# Replacements in a minibinder against FliT

The target is protein FliT from Pseudoxanthomonas.

Target sequence: MPPVALDDLFAQLQTMHAQLQNGELESVQVLLNQHDRDVRDFMHAAVGRDAGADALGNLLYAQLQLQDRLRDARDEAARQMRSTQQAGHAARAYLATSGG

Starting binder sequence: MARSSRVPRTRAGRRRYIAVLDAIIDAADRNGFTGNLIRYLEQPGFLSRRQRRRVRALLRRAARRRR

A model of the two together, with the target as the first chain:
């Protein structure tokens, strides 16, 4: 099988954005591992090294954007968990002190 | 504006969601998700000064977000 093309690498990143939006985290994990392997193979091939600095820089930018989105999603879930945790702590403390 | 409509609604679900995301982020960091590409792009004479500045700015932003 020939190595994936540069456009396929960009498509993988876009697919992972969509999978993340849909909460399909196992799929993100699988595709991210595949992407890492495919980038490695792409850069070992002459066609990868010949893609040019602009194209490879844009790929790096897209990779970094996905990492930002993963951290954003993680941070959002952490914020929501803290909000729920505070509500639960207050309820437990209130019930314990008021004889509830 | 993050699109996070799929964040689980229960505390247990959010905990699992965060754990899986942390594993993905750690795997990306550990495997050098961007490292092979960065190493290649930073070879002398490959990028212009402007391109190198842009790449370094992106890397500084990513580093600030690691912690």
């Amino acid at each position: 099988m020939p190595p994936v093309a540069l456009d396929d690498l960009f498509a993988q990143l876009q697919t992972m954005h969509a999978q993340l939006q849909n909460g399909e985290l196992e799929s993100v994990q699988v595709l991210l591992n595949q992407h890492d392997r495919d980038v490695r193979d792409f850069m070992h091939a002459a066609v990868g090294r010949d893609a040019g600095a602009d194209a490879l820089g844009n790929l790096l930018y897209a990779q970094l954007q996905l990492q930002d989105r993963l951290r954003d999603a993680r941070d959002e879930a952490a914020r929501q968990m803290r909000s729920t945790q505070q509500a639960g702590h207050a309820a437990r403390a209130y019930l314990a002190t008021s004889g509830g | 504006m993050a699109r996070s409509s799929r964040v689980p609604r229960t505390r247990a679900g959010r905990r699992r969601y965060i754990a899986v995301l942390d594993a993905i982020i750690d795997a990306a960091d550990r495997n050098g998700f961007t490292g092979n590409l960065i190493r290649y792009l930073e070879q002398p004479g490959f990028l212009s000064r402007r391109q190198r500045r842009r790449v370094r700015a992106l890397l500084r932003r990513a580093a600030r977000r690691r912690r």

All structures and binding outcomes here are computed predictions, not measurements.

Trial 1. The binder is modified through R3A, and its predicted affinity holds about steady. Binder Arg3 lies in a loop and only grazes target Gln21, while alanine makes no lasting contact, so there seems little to lose. Elsewhere, binder Asp29 gains a hydrogen bond to target Gln67. The starting design remains the parent sequence, the best so far and the basis for the next trial.

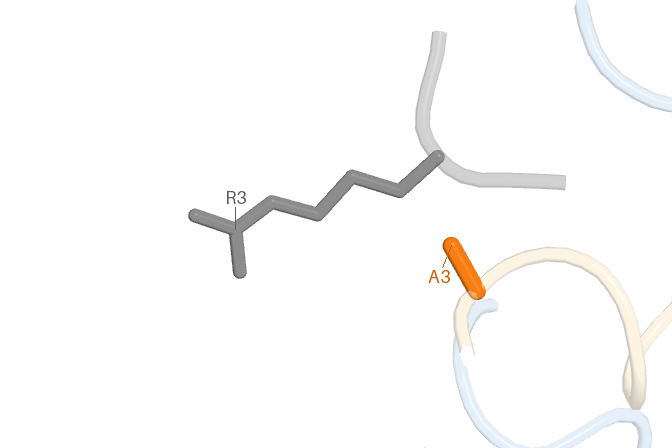
R3A, with the old binder laid onto the new pose, the old side chain gray and the new one orange; target residues, blue in close-ups, are too distant to be drawn. These views use one predicted model apiece and draw its polar contacts as dashes; only those that persist from model to model count as bonds in the text.

Trial 2. When introduced into this binder, A27W improves predicted binding. Ala27, in the binder's first helix, has no stable partner, whereas tryptophan reaches target Asn33. The large ring probably covers surface that a methyl group cannot, outweighing the loss of packing between binder Arg65 and target Asp68. A27W joins the parent sequence.

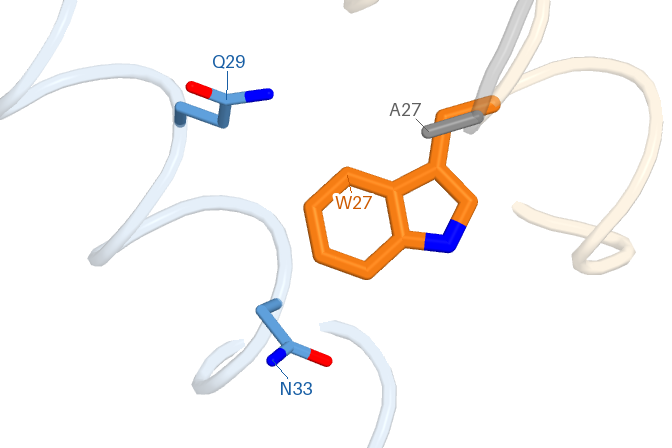
A27W with target Gln29 and Asn33.

Trial 3. The V7I/R39E variant is compared with the parent sequence, and its predicted binding is better. Binder loop residue Val7 rests against target Ala77 and Gln80; isoleucine, one carbon larger, also reaches Glu76. Binder position 39, in the second helix, reverses charge but has no steady contact in either form. The extra packing is a plausible cause, but neither replacement is tested alone. Both are carried forward.

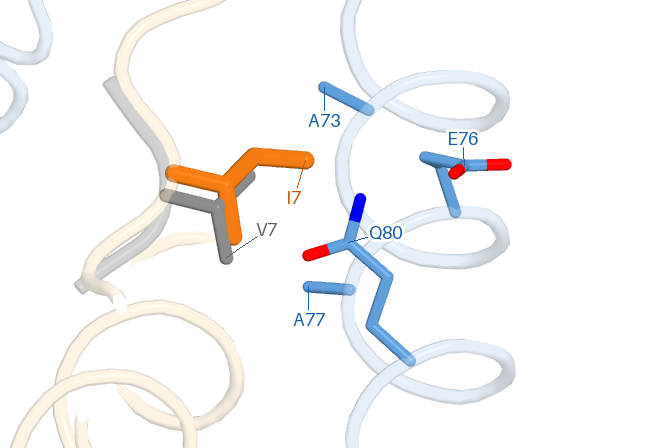
V7I with target Ala73, Glu76, Ala77 and Gln80.

Trial 4. After D22Y/L37S, the binder is predicted to hold the target far more loosely than the parent sequence does. In the parent, first-helix Asp22 forms a salt bridge with target Arg74, and second-helix Leu37 nestles among target Val39, Met43, Leu59 and Leu60. The variant cannot be placed reliably, so its contacts are unknown. Losing the charge pair, putting a small polar serine in a hydrophobic patch, or both could be responsible. Neither replacement is kept.

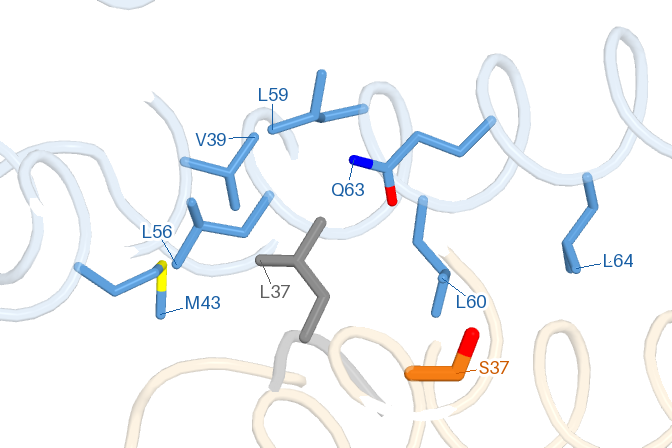
L37S with target residues including Val39, Met43, Leu59 and Leu60.

Trial 5. Predicted binding after S5A is essentially unchanged. Serine and alanine at this binder loop position both just brush target Gln21, suggesting that the hydroxyl contributes little. Binder Arg6 gains packing against that same glutamine, but the parent sequence stands.

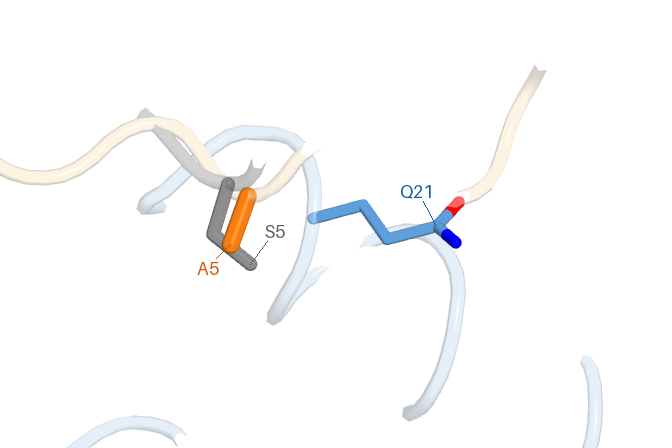
S5A with target Gln21.

Trial 6. The binder is modified through L37R/I38V, and its predicted affinity falls. Binder Arg37 keeps target Leu60 and hydrogen-bonds to Gln63, but gives up leucine's contacts with Val39, Met43 and Leu59. The shorter binder Val38 loses target Leu60, and nearby binder Phe33 and Thr34 also shed packing. New contacts elsewhere, including a salt bridge from binder Arg54 to target Asp54, apparently cannot repay the second helix's poorer hydrophobic fit. The pair is dropped.

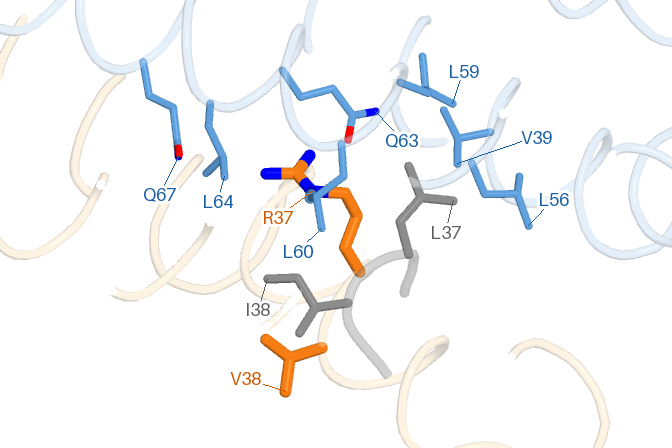
L37R/I38V with target residues including Val39, Leu59, Leu60 and Gln63.

Trial 7. Introducing I24Y/Q51N impairs predicted binding. Ile24, in the binder's first helix, lies against target Val28 and Gln29. Tyrosine trades the Val28 contact for a hydrogen bond to the backbone of target Leu25, and among other shifts binder Trp27 loses target Asn33. Binder position 51, in the third helix, only skims the target before and after. The contacts cast suspicion on the tyrosine, though this trial cannot separate the replacements. Neither is kept.

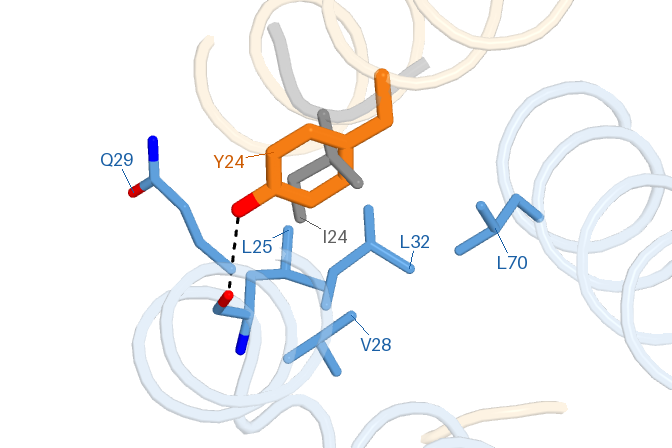
I24Y with target Leu25, Val28, Gln29, Leu32 and Leu70.

Trial 8. Set against the parent sequence, the D29Y/L41Y variant is predicted to bind worse. First-helix Asp29 of the binder pairs with target Arg71, whereas tyrosine finds no steady partner. Second-helix Leu41 touches target Leu56 and Leu60; tyrosine there keeps Leu56 and hydrogen-bonds to its backbone, but leaves Leu60. Either the missing salt bridge or the reduced packing could explain the result, and both replacements are discarded.

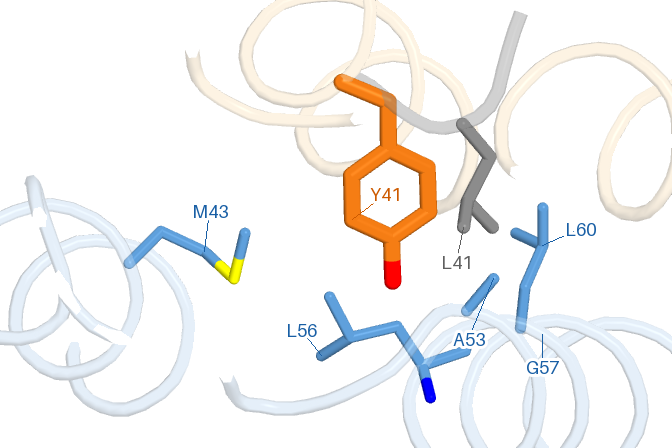
L41Y with target residues including Leu56 and Leu60.

Trial 9. After R6L, the binder is expected to hold on about as tightly as the parent sequence does. Either residue in this binder loop touches target Asn22 and makes a backbone-to-backbone hydrogen bond with target Gln21. Such a bond needs no particular side chain, which may explain the tolerance, even though binder Ile7 loses target Gln80. Arginine stays.

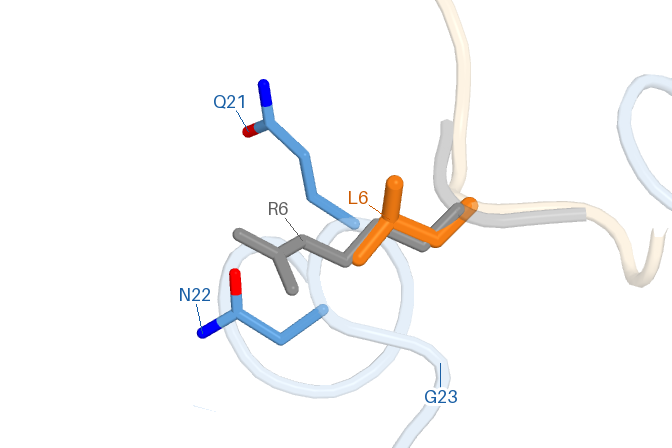
R6L with target Gln21, Asn22 and Gly23.

Trial 10. Predicted binding after I18M is reduced. Ile18, in the binder's first helix, fits against target Arg74, Ala77 and Ala78, while methionine retains only the alanines. Both side chains are hydrophobic, so shape probably matters: branched isoleucine seems to fill this spot better than a flexible, unbranched chain. The parent sequence keeps Ile18.

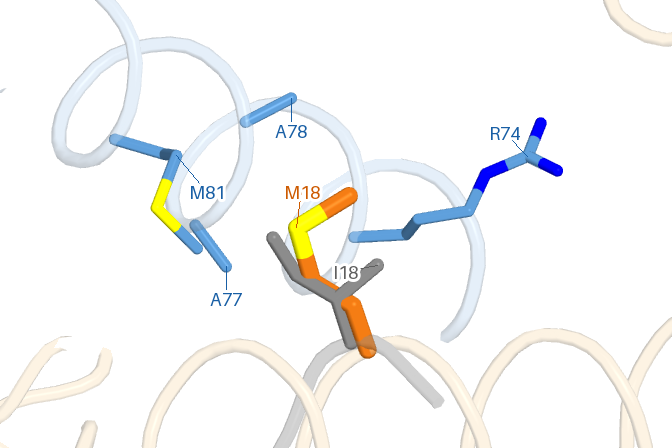
I18M with target Arg74, Ala77, Ala78 and Met81.

Trial 11. The binder is modified through W27L, and its computed affinity falls. In the current parent sequence, Trp27 spans target Leu32, Asn33 and Asp36; leucine reaches only Leu32. Binder Arg15, Ile24 and Ile25 gain contacts without making up the difference. This supports the idea that the ring's breadth matters beyond simple hydrophobicity, and tryptophan stays.

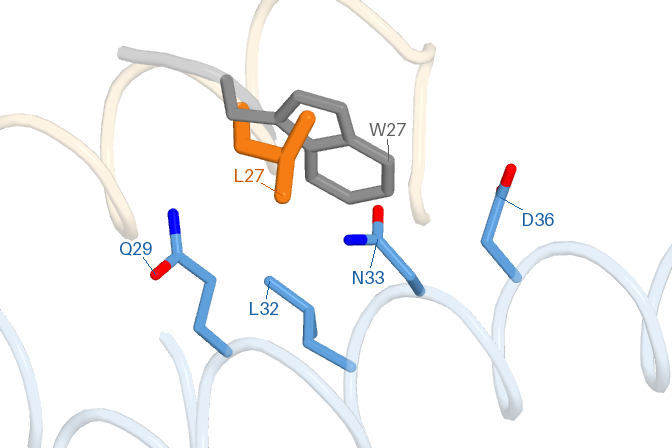
W27L with target Gln29, Leu32, Asn33 and Asp36.

Trial 12. When introduced together, Y17K/A23G impair predicted binding. In the binder's first helix, Tyr17 lies on target Leu25 and Ala77, which lysine scarcely reaches. Binder Ile7 also loses target Glu76 and Ala77. Binder Ala23 has no stable contact, and glycine merely grazes target Gln29. Lost aromatic packing is a likely cost, but glycine may also destabilize the helix. Neither is adopted.

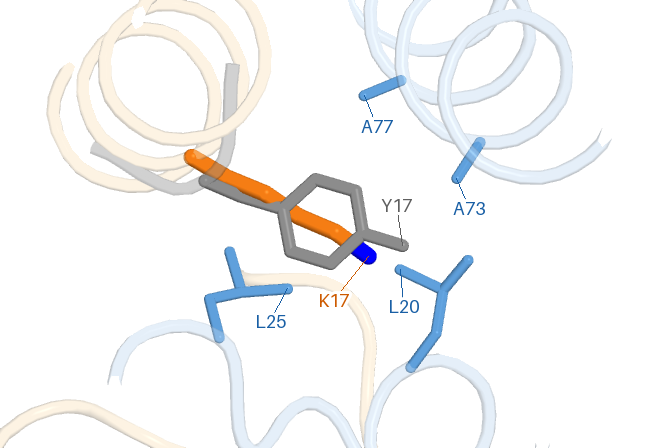
Y17K with target Leu20, Leu25, Ala73 and Ala77.

Trial 13. The N36D variant is compared with the parent sequence, and its modelled binding is about equivalent. Asn36, in the binder's second helix, leans on target Arg40. Aspartate keeps that contact and adds a salt bridge to it, but also sits near the target's own Asp36. Attraction and repulsion may roughly cancel. The parent sequence is unchanged.

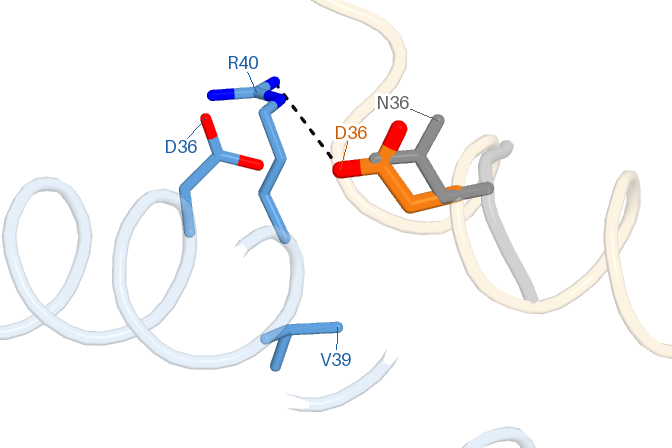
Binder replacement N36D with target Asp36, Val39 and Arg40.

Trial 14. After I24Y alone, the binder is predicted to hold on more loosely than the parent sequence does. Tyrosine again bonds to the backbone of target Leu25, and here touches Gln29, Leu32 and Leu70. As in trial 7, it leaves target Val28, and binder Trp27 loses target Asn33. The replacement is therefore unfavorable by itself, perhaps because its bulk disturbs neighboring packing despite the added contacts. Ile24 stays.

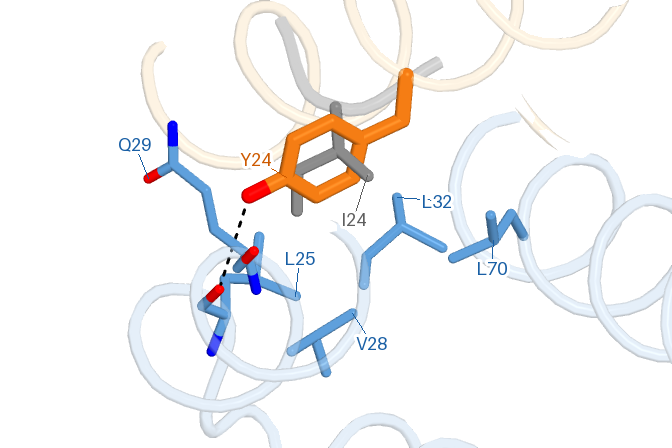
I24Y with target Leu25, Val28, Gln29, Leu32 and Leu70.

Trial 15. Predicted binding after I24Y/I25Y is greatly reduced. In the parent's first helix, Ile24 meets target Val28 and Gln29, while Ile25 meets target Leu70 and Arg71. No trustworthy arrangement emerges for the variant, so new contacts cannot be read. The drop exceeds that for I24Y alone, suggesting that a second large ring compounds the crowding. The pair is rejected.

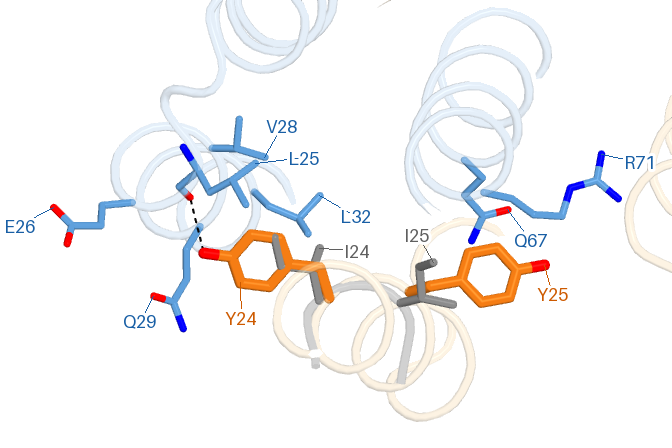
I24Y/I25Y with target residues including Val28, Gln29 and Arg71.

Trial 16. The binder is modified through W27N/T34V, and its predicted affinity falls. Binder Asn27 hydrogen-bonds to target Asn33 but lacks tryptophan's broad packing. In the binder's second helix, Val34 keeps threonine's contacts with target Leu60, Gln63 and Leu64 and adds Gln67, while binder Ile38 loses target Leu60. A cost from removing the ring would agree with trial 11, though valine's own effect is unresolved. Neither is carried forward.

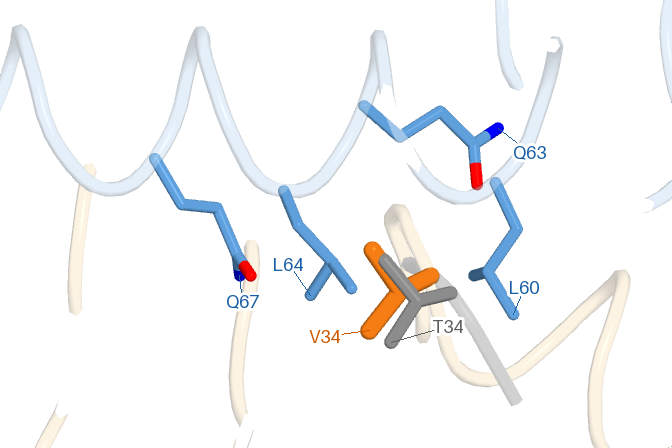
T34V with target Leu60, Gln63, Leu64 and Gln67.

Trial 17. When introduced into this binder, N36P improves predicted binding. Proline rests against target Arg40 just as asparagine does, so the contacts do not explain the gain. One possibility is that its ring, which restricts the backbone, steadies the beginning of the binder's second helix. N36P enters the parent sequence.

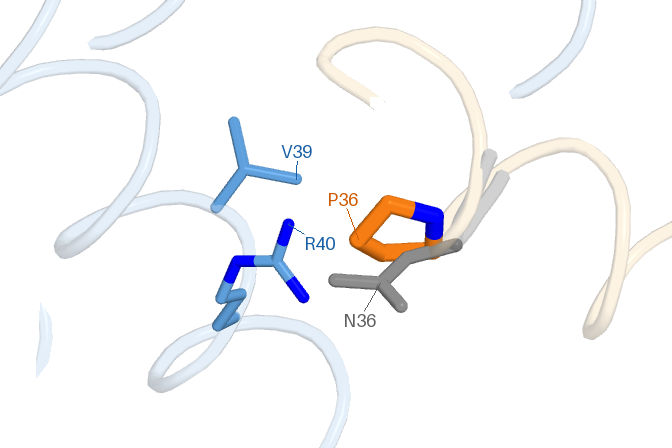
N36P with target Val39 and Arg40.

The best design overall carries V7I/A27W/N36P/R39E. It is predicted to bind far better than the starting design, and its interface is modelled with confidence.

Final binder sequence: MARSSRIPRTRAGRRRYIAVLDAIIDWADRNGFTGPLIEYLEQPGFLSRRQRRRVRALLRRAARRRR

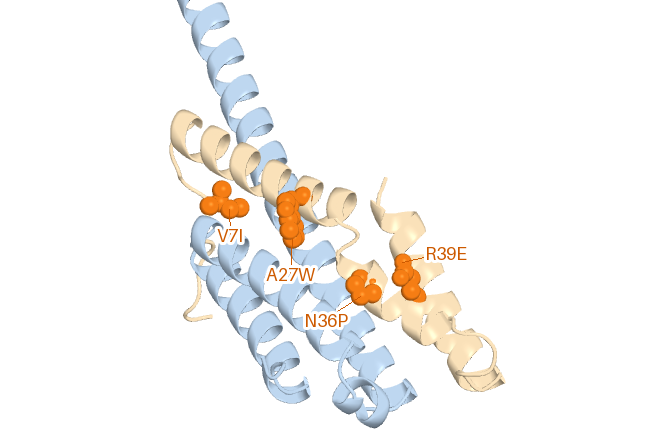
The whole final complex, with the target pale blue, the binder pale orange and the side chains that differ from the start as orange spheres.

Against FliT, the predictions favor closely fitted hydrophobic side chains along the binder's first two helices. On the first, they favor branched isoleucine at 18, 24 and probably 25, and a broad tryptophan at 27 over target Leu32, Asn33 and Asp36. Paired replacements suggest, less directly, keeping binder Tyr17 aromatic and binder Asp22 and Asp29 acidic, opposite target Arg74 and Arg71. They likewise support binder Leu37, Ile38 and Leu41 against the patch formed by target Met43, Leu56, Leu59 and Leu60. Proline is preferred at binder position 36, Ile7 and Glu39 are supported only as a pair, and loop positions 3, 5 and 6 tolerate the replacements tried.

The predictions argue against tyrosine at binder position 24, especially with another at 25, against methionine at 18 and smaller residues at 27, and probably against polar or charged residues at 37. In these models, variants that trade well-fitted packing for a new hydrogen bond repeatedly come out behind.